Biochemist: Which surface of the target does the binder cover?

Structural biologist: A mostly helical patch, with an adjoining loop, on a putative nucleic acid-binding protein from Acidobacteriaceae. Every structure here is a model, and every effect on binding is predicted from those models, not measured.

Biochemist: The target sequence is MQLAFWDSSSLVPLCVRQQPSKTVRELTLQYGLVVWWSTPAEMRAAFARLLRMGELTEIEHLGARQALDQLRLSWRELQPTEPLRAQAEALIDRFPLKAADALQLAAALAWCMDRPTHRPFISGDKQLISAASQLGFHAILS

The starting nanobody, numbered sequentially along its chain, is QVQLVESGGGLVQVGGSLRLSCVVSGSFFSKSIIGWYRQAPGKRREMVADIESNGSTDYAGSVKGRFTISRDNAKKTSYLQMNNVKPEDTGVYYCRLWFSGQYWGQGTQVTVSS

A model of the two together, with the target as the first chain:
Amino acid sequence: MQLAFWDSSSLVPLCVRQQPSKTVRELTLQYGLVVWWSTPAEMRAAFARLLRMGELTEIEHLGARQALDQLRLSWRELQPTEPLRAQAEALIDRFPLKAADALQLAAALAWCMDRPTHRPFISGDKQLISAASQLGFHAILS
Amino acid sequence: QVQLVESGGGLVQVGGSLRLSCVVSGSFFSKSIIGWYRQAPGKRREMVADIESNGSTDYAGSVKGRFTISRDNAKKTSYLQMNNVKPEDTGVYYCRLWFSGQYWGQGTQVTVSS
Repeated sequence: MQLAFWDSSSLVPLCVRQQPSKTVRELTLQYGLVVWWSTPAEMRAAFARLLRMGELTEIEHLGARQALDQLRLSWRELQPTEPLRAQAEALIDRFPLKAADALQLAAALAWCMDRPTHRPFISGDKQLISAASQLGFHAILS
Repeated sequence: QVQLVESGGGLVQVGGSLRLSCVVSGSFFSKSIIGWYRQAPGKRREMVADIESNGSTDYAGSVKGRFTISRDNAKKTSYLQMNNVKPEDTGVYYCRLWFSGQYWGQGTQVTVSS
């Protein structure tokens, strides 16, 4: 199975959407998960927000947390380092990115050792996809 | 918690028919997407058919017109009717349930012989 870097926005729908799109379902067959260290916390924050907004019931919120636990069993997780943080800072100077998104992208660059050509980057965020594409990733909007 | 058990696999002659079943334990069945997937030795797992909660179906081009997916919400069961089977239909067949996450069955072997 080929690996891809999945940012937090691409993973939340896998845990909360009752009927994800055919495209999303196919991506989960094609690509194994590489994620950033903070991704579980970001996803848990998204689940909590959806619950507070009334978009998840308590049972659906528990289900989303269980789905996250299942994804974690087999994903590869990039760990924080000083060079990764420095890279994220440089990316913020170059692209209109929030700090969290810049760290996602810096983790993807660490994963591919700064050689993004042919490396898939999956995100639901158009701005992050644009930045990943400009860096040379095979960017996939999910 | 949620468990999926496939059955009905086995040996079938080219041109023959076979019906696979996926029984789901747990809640959510009527609200879920159910899919059938297959994996031949040395190949990637590929989509065969899926059926959404509203009954809408989709099929891989290689099985369209020969296979039919269905669901029985009262029995919490999905069926894959395989007609006019071909050698390339050989593989392990898996069901997947999708509802706020995904769950897989253990698979059932289908072998098409001449």

In the binder's CDR2, Asp58 forms a salt bridge with target Lys22. Does binding go down after D58A?

Structural biologist: Yes, predicted binding falls, and the variant has no reliable placement. Alanine offers the lysine neither charge nor polarity, which may explain it.

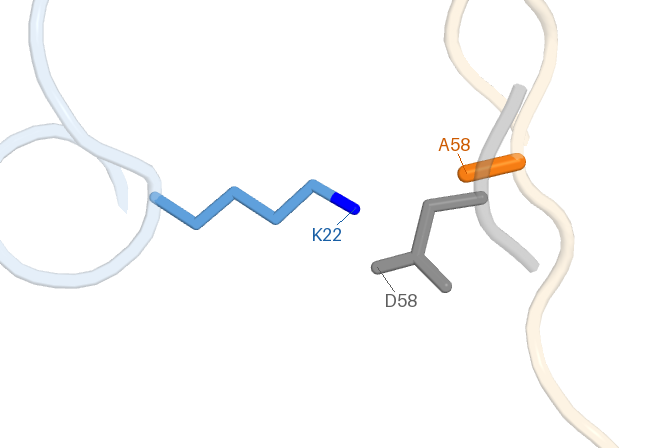
D58A beside target Lys22, with the old side chain gray, the new one orange and target residues blue. Dashes in these pictures mark polar contacts in a single prediction; the text goes by what most predictions agree on, which may be fewer bonds.

Biochemist: Binder Phe28 in CDR1 has no steady contact, while Trp98 in CDR3 packs against target Leu14, Pro20, Arg25 and Thr28. What happens to affinity with F28D plus W98L?

Structural biologist: Predicted affinity falls sharply, with no dependable pose. I suspect leucine cannot replace the broad indole ring, though the changes come together.

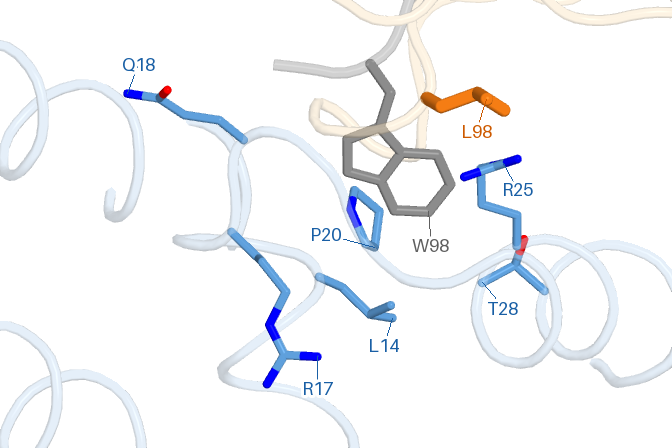
W98L, laid onto the parent's pose, near target Leu14, Pro20, Arg25 and Thr28.

Biochemist: Binder Ser53 in CDR2 hydrogen-bonds to target Gln19, and Phe99 in CDR3 lies against target Gln18. How do you rate S53M with F99I?

Structural biologist: Negative, by prediction, and the pose is uncertain. Losing serine's hydroxyl could matter, as could the branched isoleucine.

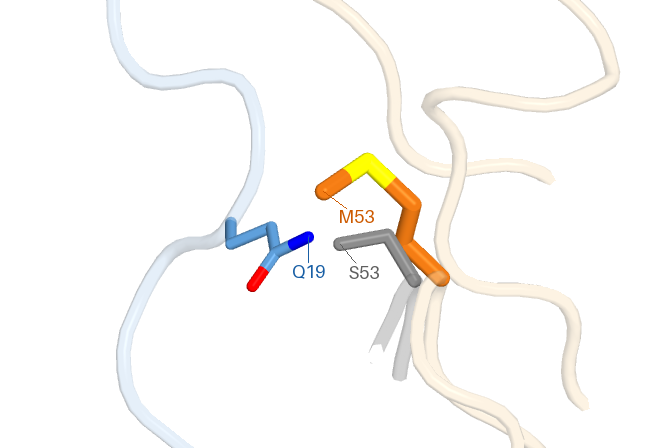
S53M beside target Gln19.

Biochemist: Could F28L with F99A boost binding? Of those phenylalanines, only Phe99 steadily touches the target, at Gln18.

Structural biologist: Yes, binding is predicted to improve, and this becomes the parent sequence, the design that new changes build on. Both new residues only graze Gln18, and binder framework Arg45 now meets target Leu29. Smaller side chains may let the loops settle, but the contacts don't establish why.

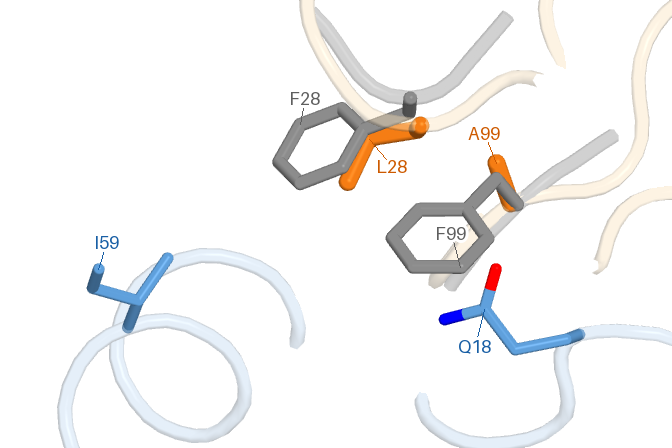
F99A and F28L with target Gln18 and Ile59.

Biochemist: Binder Asp50 in CDR2 makes a salt bridge with target Arg25. How would you describe the impact of D50S?

Structural biologist: Negative in the model. Serine scarcely reaches Arg25, and being short and neutral, it presumably cannot replace the carboxylate's attraction.

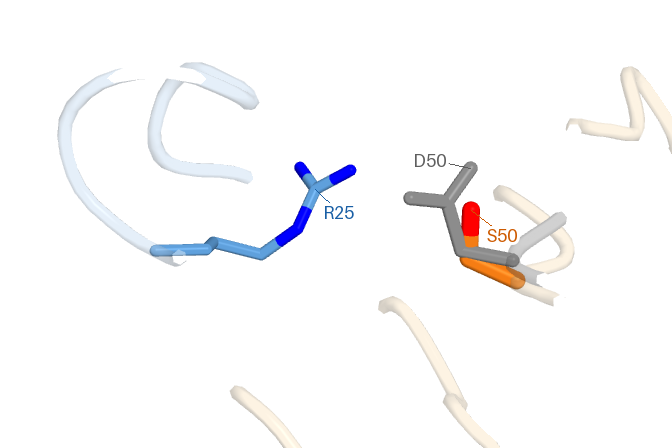
D50S beside target Arg25.

Biochemist: With D50K at that same Arg25 salt bridge, does binding go down?

Structural biologist: Yes, steeply in the prediction, and no convincing complex emerges. Lysine brings positive charge toward target Arg25 and Lys22, probably replacing attraction with repulsion.

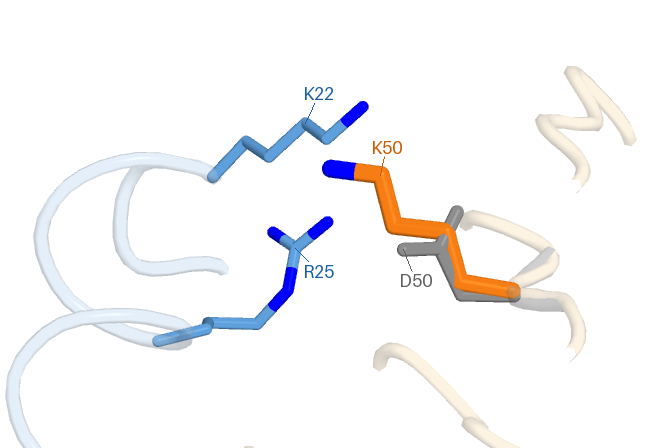
D50K, laid onto the parent's pose, near target Lys22 and Arg25.

Biochemist: Describe the effect of D50L with S53L. Asp50 pairs with target Arg25, and Ser53 hydrogen-bonds to target Gln19, through backbone as well as side chain.

Structural biologist: Predicted affinity drops a long way, leaving the pose unresolved. Leucine side chains cannot hydrogen-bond, so they likely suit these polar partners poorly.

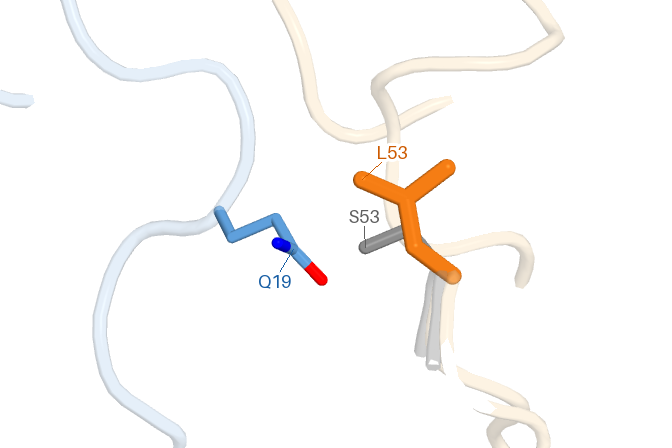
S53L, laid onto the parent's pose, beside target Gln19.

Biochemist: Rate W98H alone, at the binder tryptophan that spans target Leu14, Pro20, Arg25 and Thr28.

Structural biologist: Negative, according to the prediction. Histidine keeps Pro20 and Arg25 but loses Leu14 and Thr28. The smaller ring seems unable to cover the patch, which would also fit the earlier leucine variant.

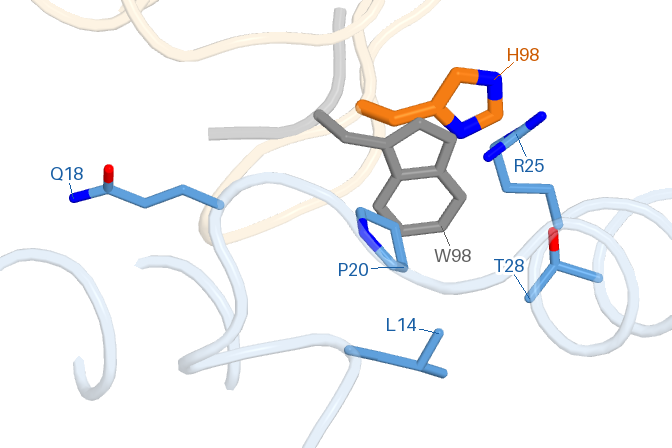
W98H among target Leu14, Gln18, Pro20, Arg25 and Thr28.

Biochemist: In CDR3, Ser100 hydrogen-bonds to target Gln18 and rests on Gly63, while binder Gln102 brushes target Leu14 and Thr28. Could S100M with Q102Y boost binding?

Structural biologist: Yes, the predicted gain is large, and both changes enter the parent sequence. Met100 packs against target Val16, Gln18, Glu60 and Gly63, and Tyr102 against Thr28 and Leu71. Binder Tyr103 picks up target Gln70, while Ser53 loses its backbone bond to Gln19. The larger side chains probably bury more nonpolar surface, though neither can take sole credit.

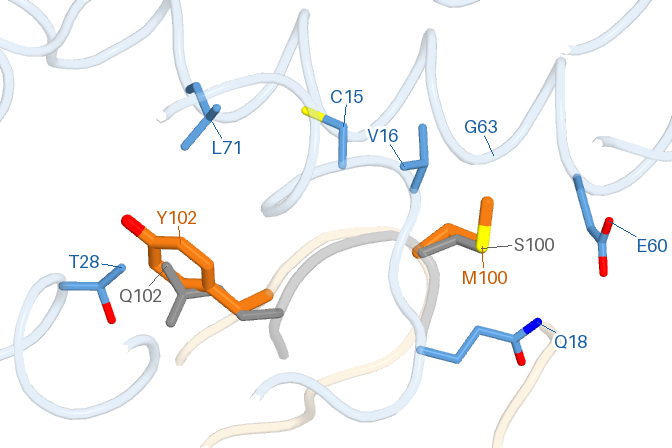
S100M and Q102Y with target Val16, Gln18, Thr28, Glu60, Gly63 and Leu71.

Biochemist: Binder Ala99 lightly touches target Arg17 and Gln18, and Gly101 bonds backbone to backbone with target Leu14. What is the impact of A99T with G101R?

Structural biologist: Strongly negative in the prediction, with no trustworthy pose. Glycine lets the loop approach closely, so arginine may not fit, although threonine could contribute.

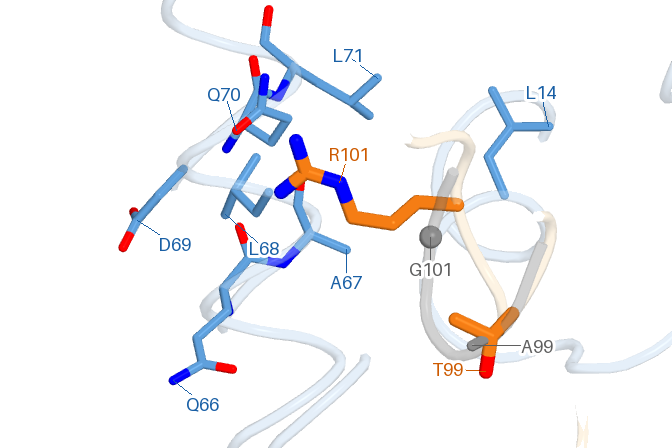
G101R and A99T, laid onto the parent's pose, with target Leu14, Ala67, Gln70 and Leu71.

Biochemist: Binder Ile33 in CDR1 packs against target Gln19 and Arg25, and Asp50 pairs with that arginine. Does binding go down after I33D with D50G?

Structural biologist: Yes, predicted binding is far weaker, and the placement is doubtful. An aspartate at 33 apparently cannot make up for removing both the isoleucine's packing and the original salt bridge.

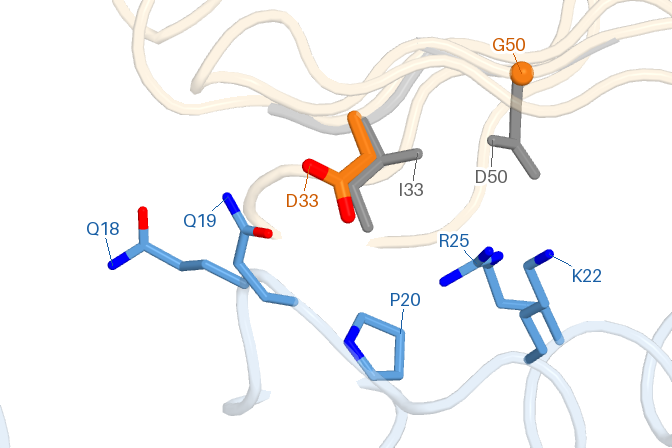
I33D and D50G, laid onto the parent's pose, near target Gln19, Lys22 and Arg25.

Biochemist: Binder Asp58 pairs with target Lys22, and Tyr102 lies on target Thr28 and Leu71. Describe what D58Y with Y102V does.

Structural biologist: Predicted affinity falls heavily, without a settled pose. Valine probably lacks tyrosine's reach, and position 58 swaps a charge for a bulky ring; either could be responsible.

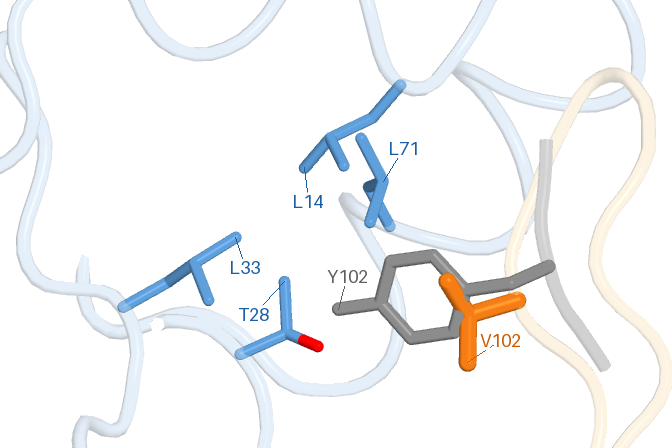
Y102V near target Leu14, Thr28, Leu33 and Leu71.

Biochemist: Rate D50S with M100F. Asp50 holds target Arg25, and Met100 covers target Val16, Gln18, Glu60 and Gly63.

Structural biologist: Negative, as modelled. Phe100 keeps those partners and adds target Cys15, but Ser50 hardly meets Arg25. D50S alone was already unfavorable, so the phenylalanine may be tolerated.

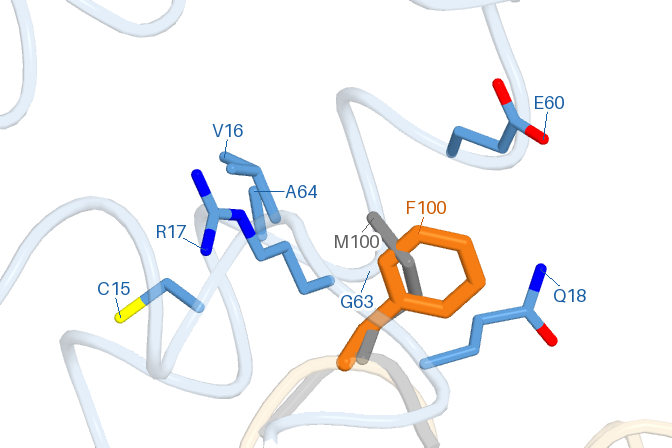
M100F among target Cys15, Val16, Gln18, Glu60, Gly63 and Ala64.

Biochemist: Could M100L with G101Y boost binding? Met100 has those same partners, and Gly101 has its backbone bond to target Leu14.

Structural biologist: No, binding is predicted to weaken greatly, and no credible pose results. Crowding at 101 would fit the arginine variant too, but the leucine's share is unknown.

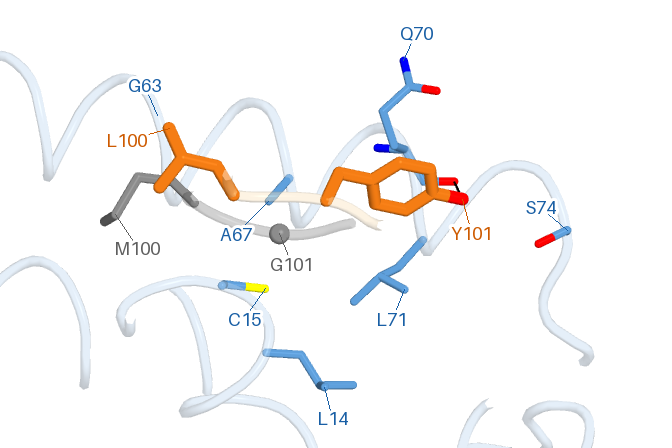
M100L and G101Y with target Leu14, Cys15, Gly63, Ala67 and Leu71.

Biochemist: How would you describe the impact of I33M, where the binder's isoleucine rests on target Gln19 and Arg25?

Structural biologist: Positive in the prediction, so it joins the parent sequence. Met33 keeps both contacts and adds a backbone-to-backbone hydrogen bond with target Gln18. Binder Lys31 gains a salt bridge to target Glu60, Ser32 bonds to Gln18, and Ser53 regains its backbone bond to Gln19, though Tyr103 leaves Gln70. The flexible, unbranched methionine may let CDR1 sit closer.

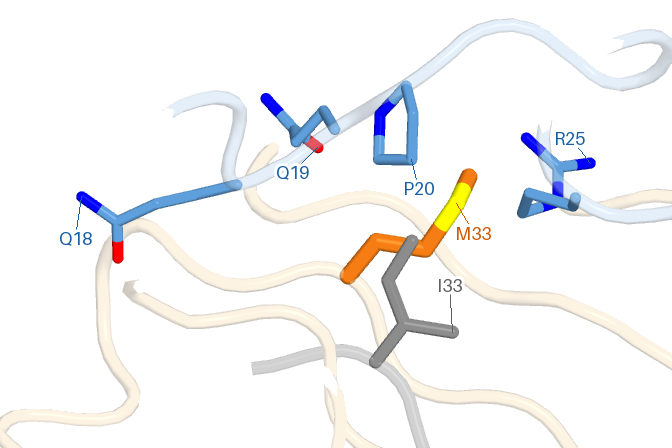
I33M near target Gln18, Gln19, Pro20 and Arg25.

Biochemist: Binder Gly101 now bonds to the backbones of target Leu14 and Cys15. Does binding go down with G101L alone?

Structural biologist: Yes, the predicted loss is large, and the model cannot place the binder with confidence. This isolates the glycine, suggesting that the close backbone approach leaves no room for a bulky side chain.

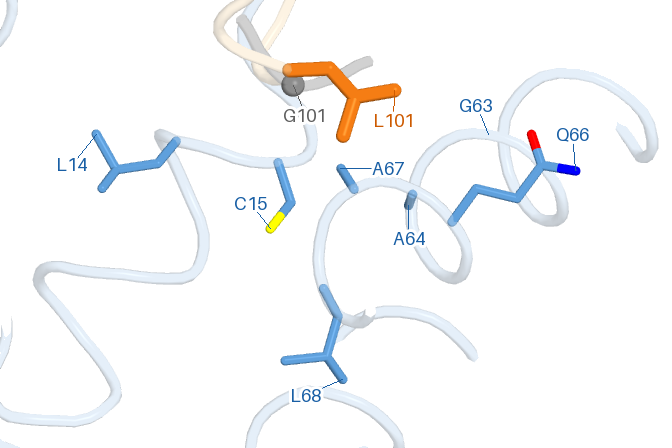
G101L, laid onto the parent's pose, near target Leu14, Cys15, Gly63 and Ala67.

Biochemist: Describe the effect of D58Q, at the binder's salt bridge to target Lys22.

Structural biologist: Predicted affinity holds about steady, and the parent sequence keeps Asp58. Glutamine gives up the bridge and just skims target Arg25, so the charge looks dispensable here. Alanine may have fared worse because it is nonpolar, or because the starting interface had less support elsewhere.

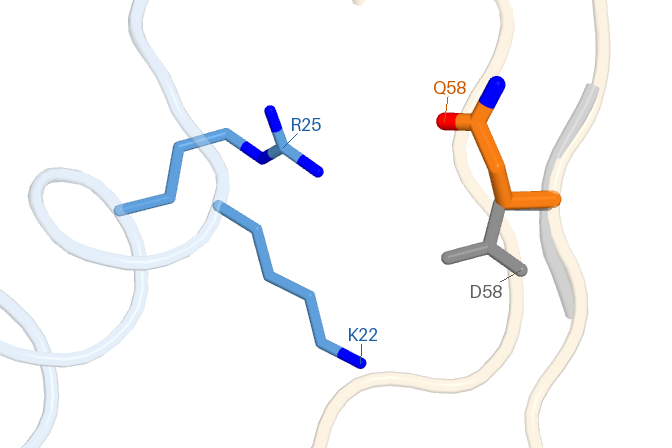
D58Q near target Lys22 and Arg25.

Biochemist: Binder Lys31 lies against target Gln18 and pairs with Glu60. Arg96 in CDR3 hydrogen-bonds to target Thr28 and the backbone of Arg25. Rate K31Y with R96I.

Structural biologist: Strongly negative, by prediction. Tyr31 keeps Gln18 without the salt bridge, and Ile96 only glances off target Leu29. Binder Ser32 and Met33 lose their bonds to Gln18, and Trp98 loses Leu14. Met100 gains a backbone bond to target Arg17 and Tyr103 returns to Gln70, but these apparently cannot offset the lost polar anchors. Which change costs more is unclear.

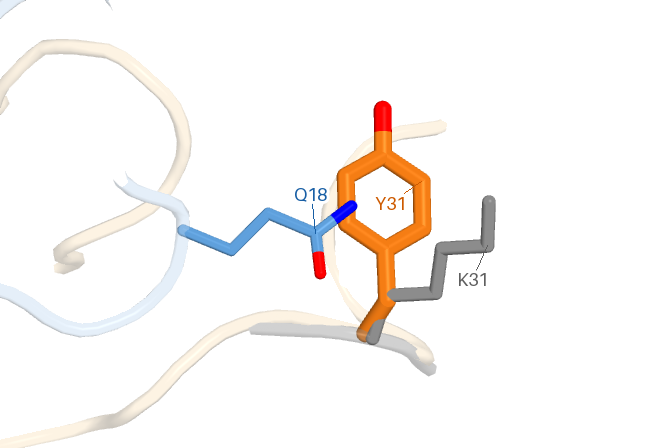
K31Y beside target Gln18, with the old binder laid onto the new pose.

Biochemist: Which design comes out best overall?

Structural biologist: The one carrying F28L, I33M, F99A, S100M and Q102Y. It has a confidently modelled interface and is predicted to bind far better than the start.

Its sequence is QVQLVESGGGLVQVGGSLRLSCVVSGSLFSKSMIGWYRQAPGKRREMVADIESNGSTDYAGSVKGRFTISRDNAKKTSYLQMNNVKPEDTGVYYCRLWAMGYYWGQGTQVTVSS

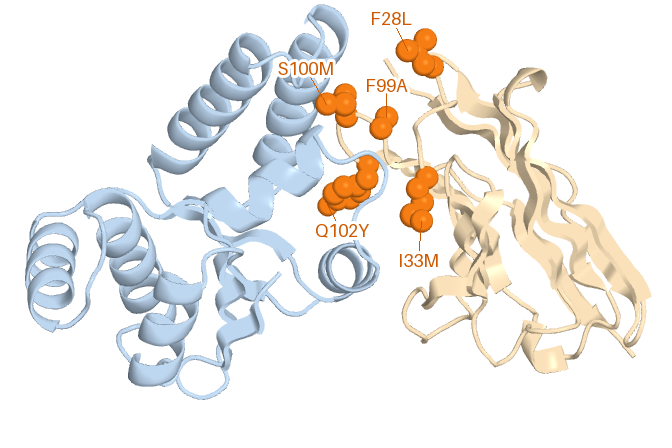
The final complex, with the target pale blue, the binder pale orange and side chains that differ from the start as orange spheres.

Biochemist: So what does this target want from a binder?

Structural biologist: The predictions favor a CDR3 with a broad aromatic, Trp98, over target Leu14, Pro20, Arg25 and Thr28, and Gly101 against the backbone of Leu14 and Cys15. Beside that glycine they favor the large pair Met100 and Tyr102, reaching target Val16 and Leu71. The small Ala99 is favored together with Leu28, and flexible Met33 suits target Gln18 and Gln19. Binder framework Tyr37 and Trp104 cover target Leu29, though neither is varied.

Among polar contacts, they favor a negative charge at binder position 50, facing target Arg25. Ser53, Lys31 and Arg96 look worth keeping for their bonds to target Gln19, Glu60 and Thr28 respectively, although each is changed only in combination. Position 58 accepts aspartate or glutamine. They argue against bulk at 101, a smaller side chain at 98, and a neutral or, above all, positive residue at 50.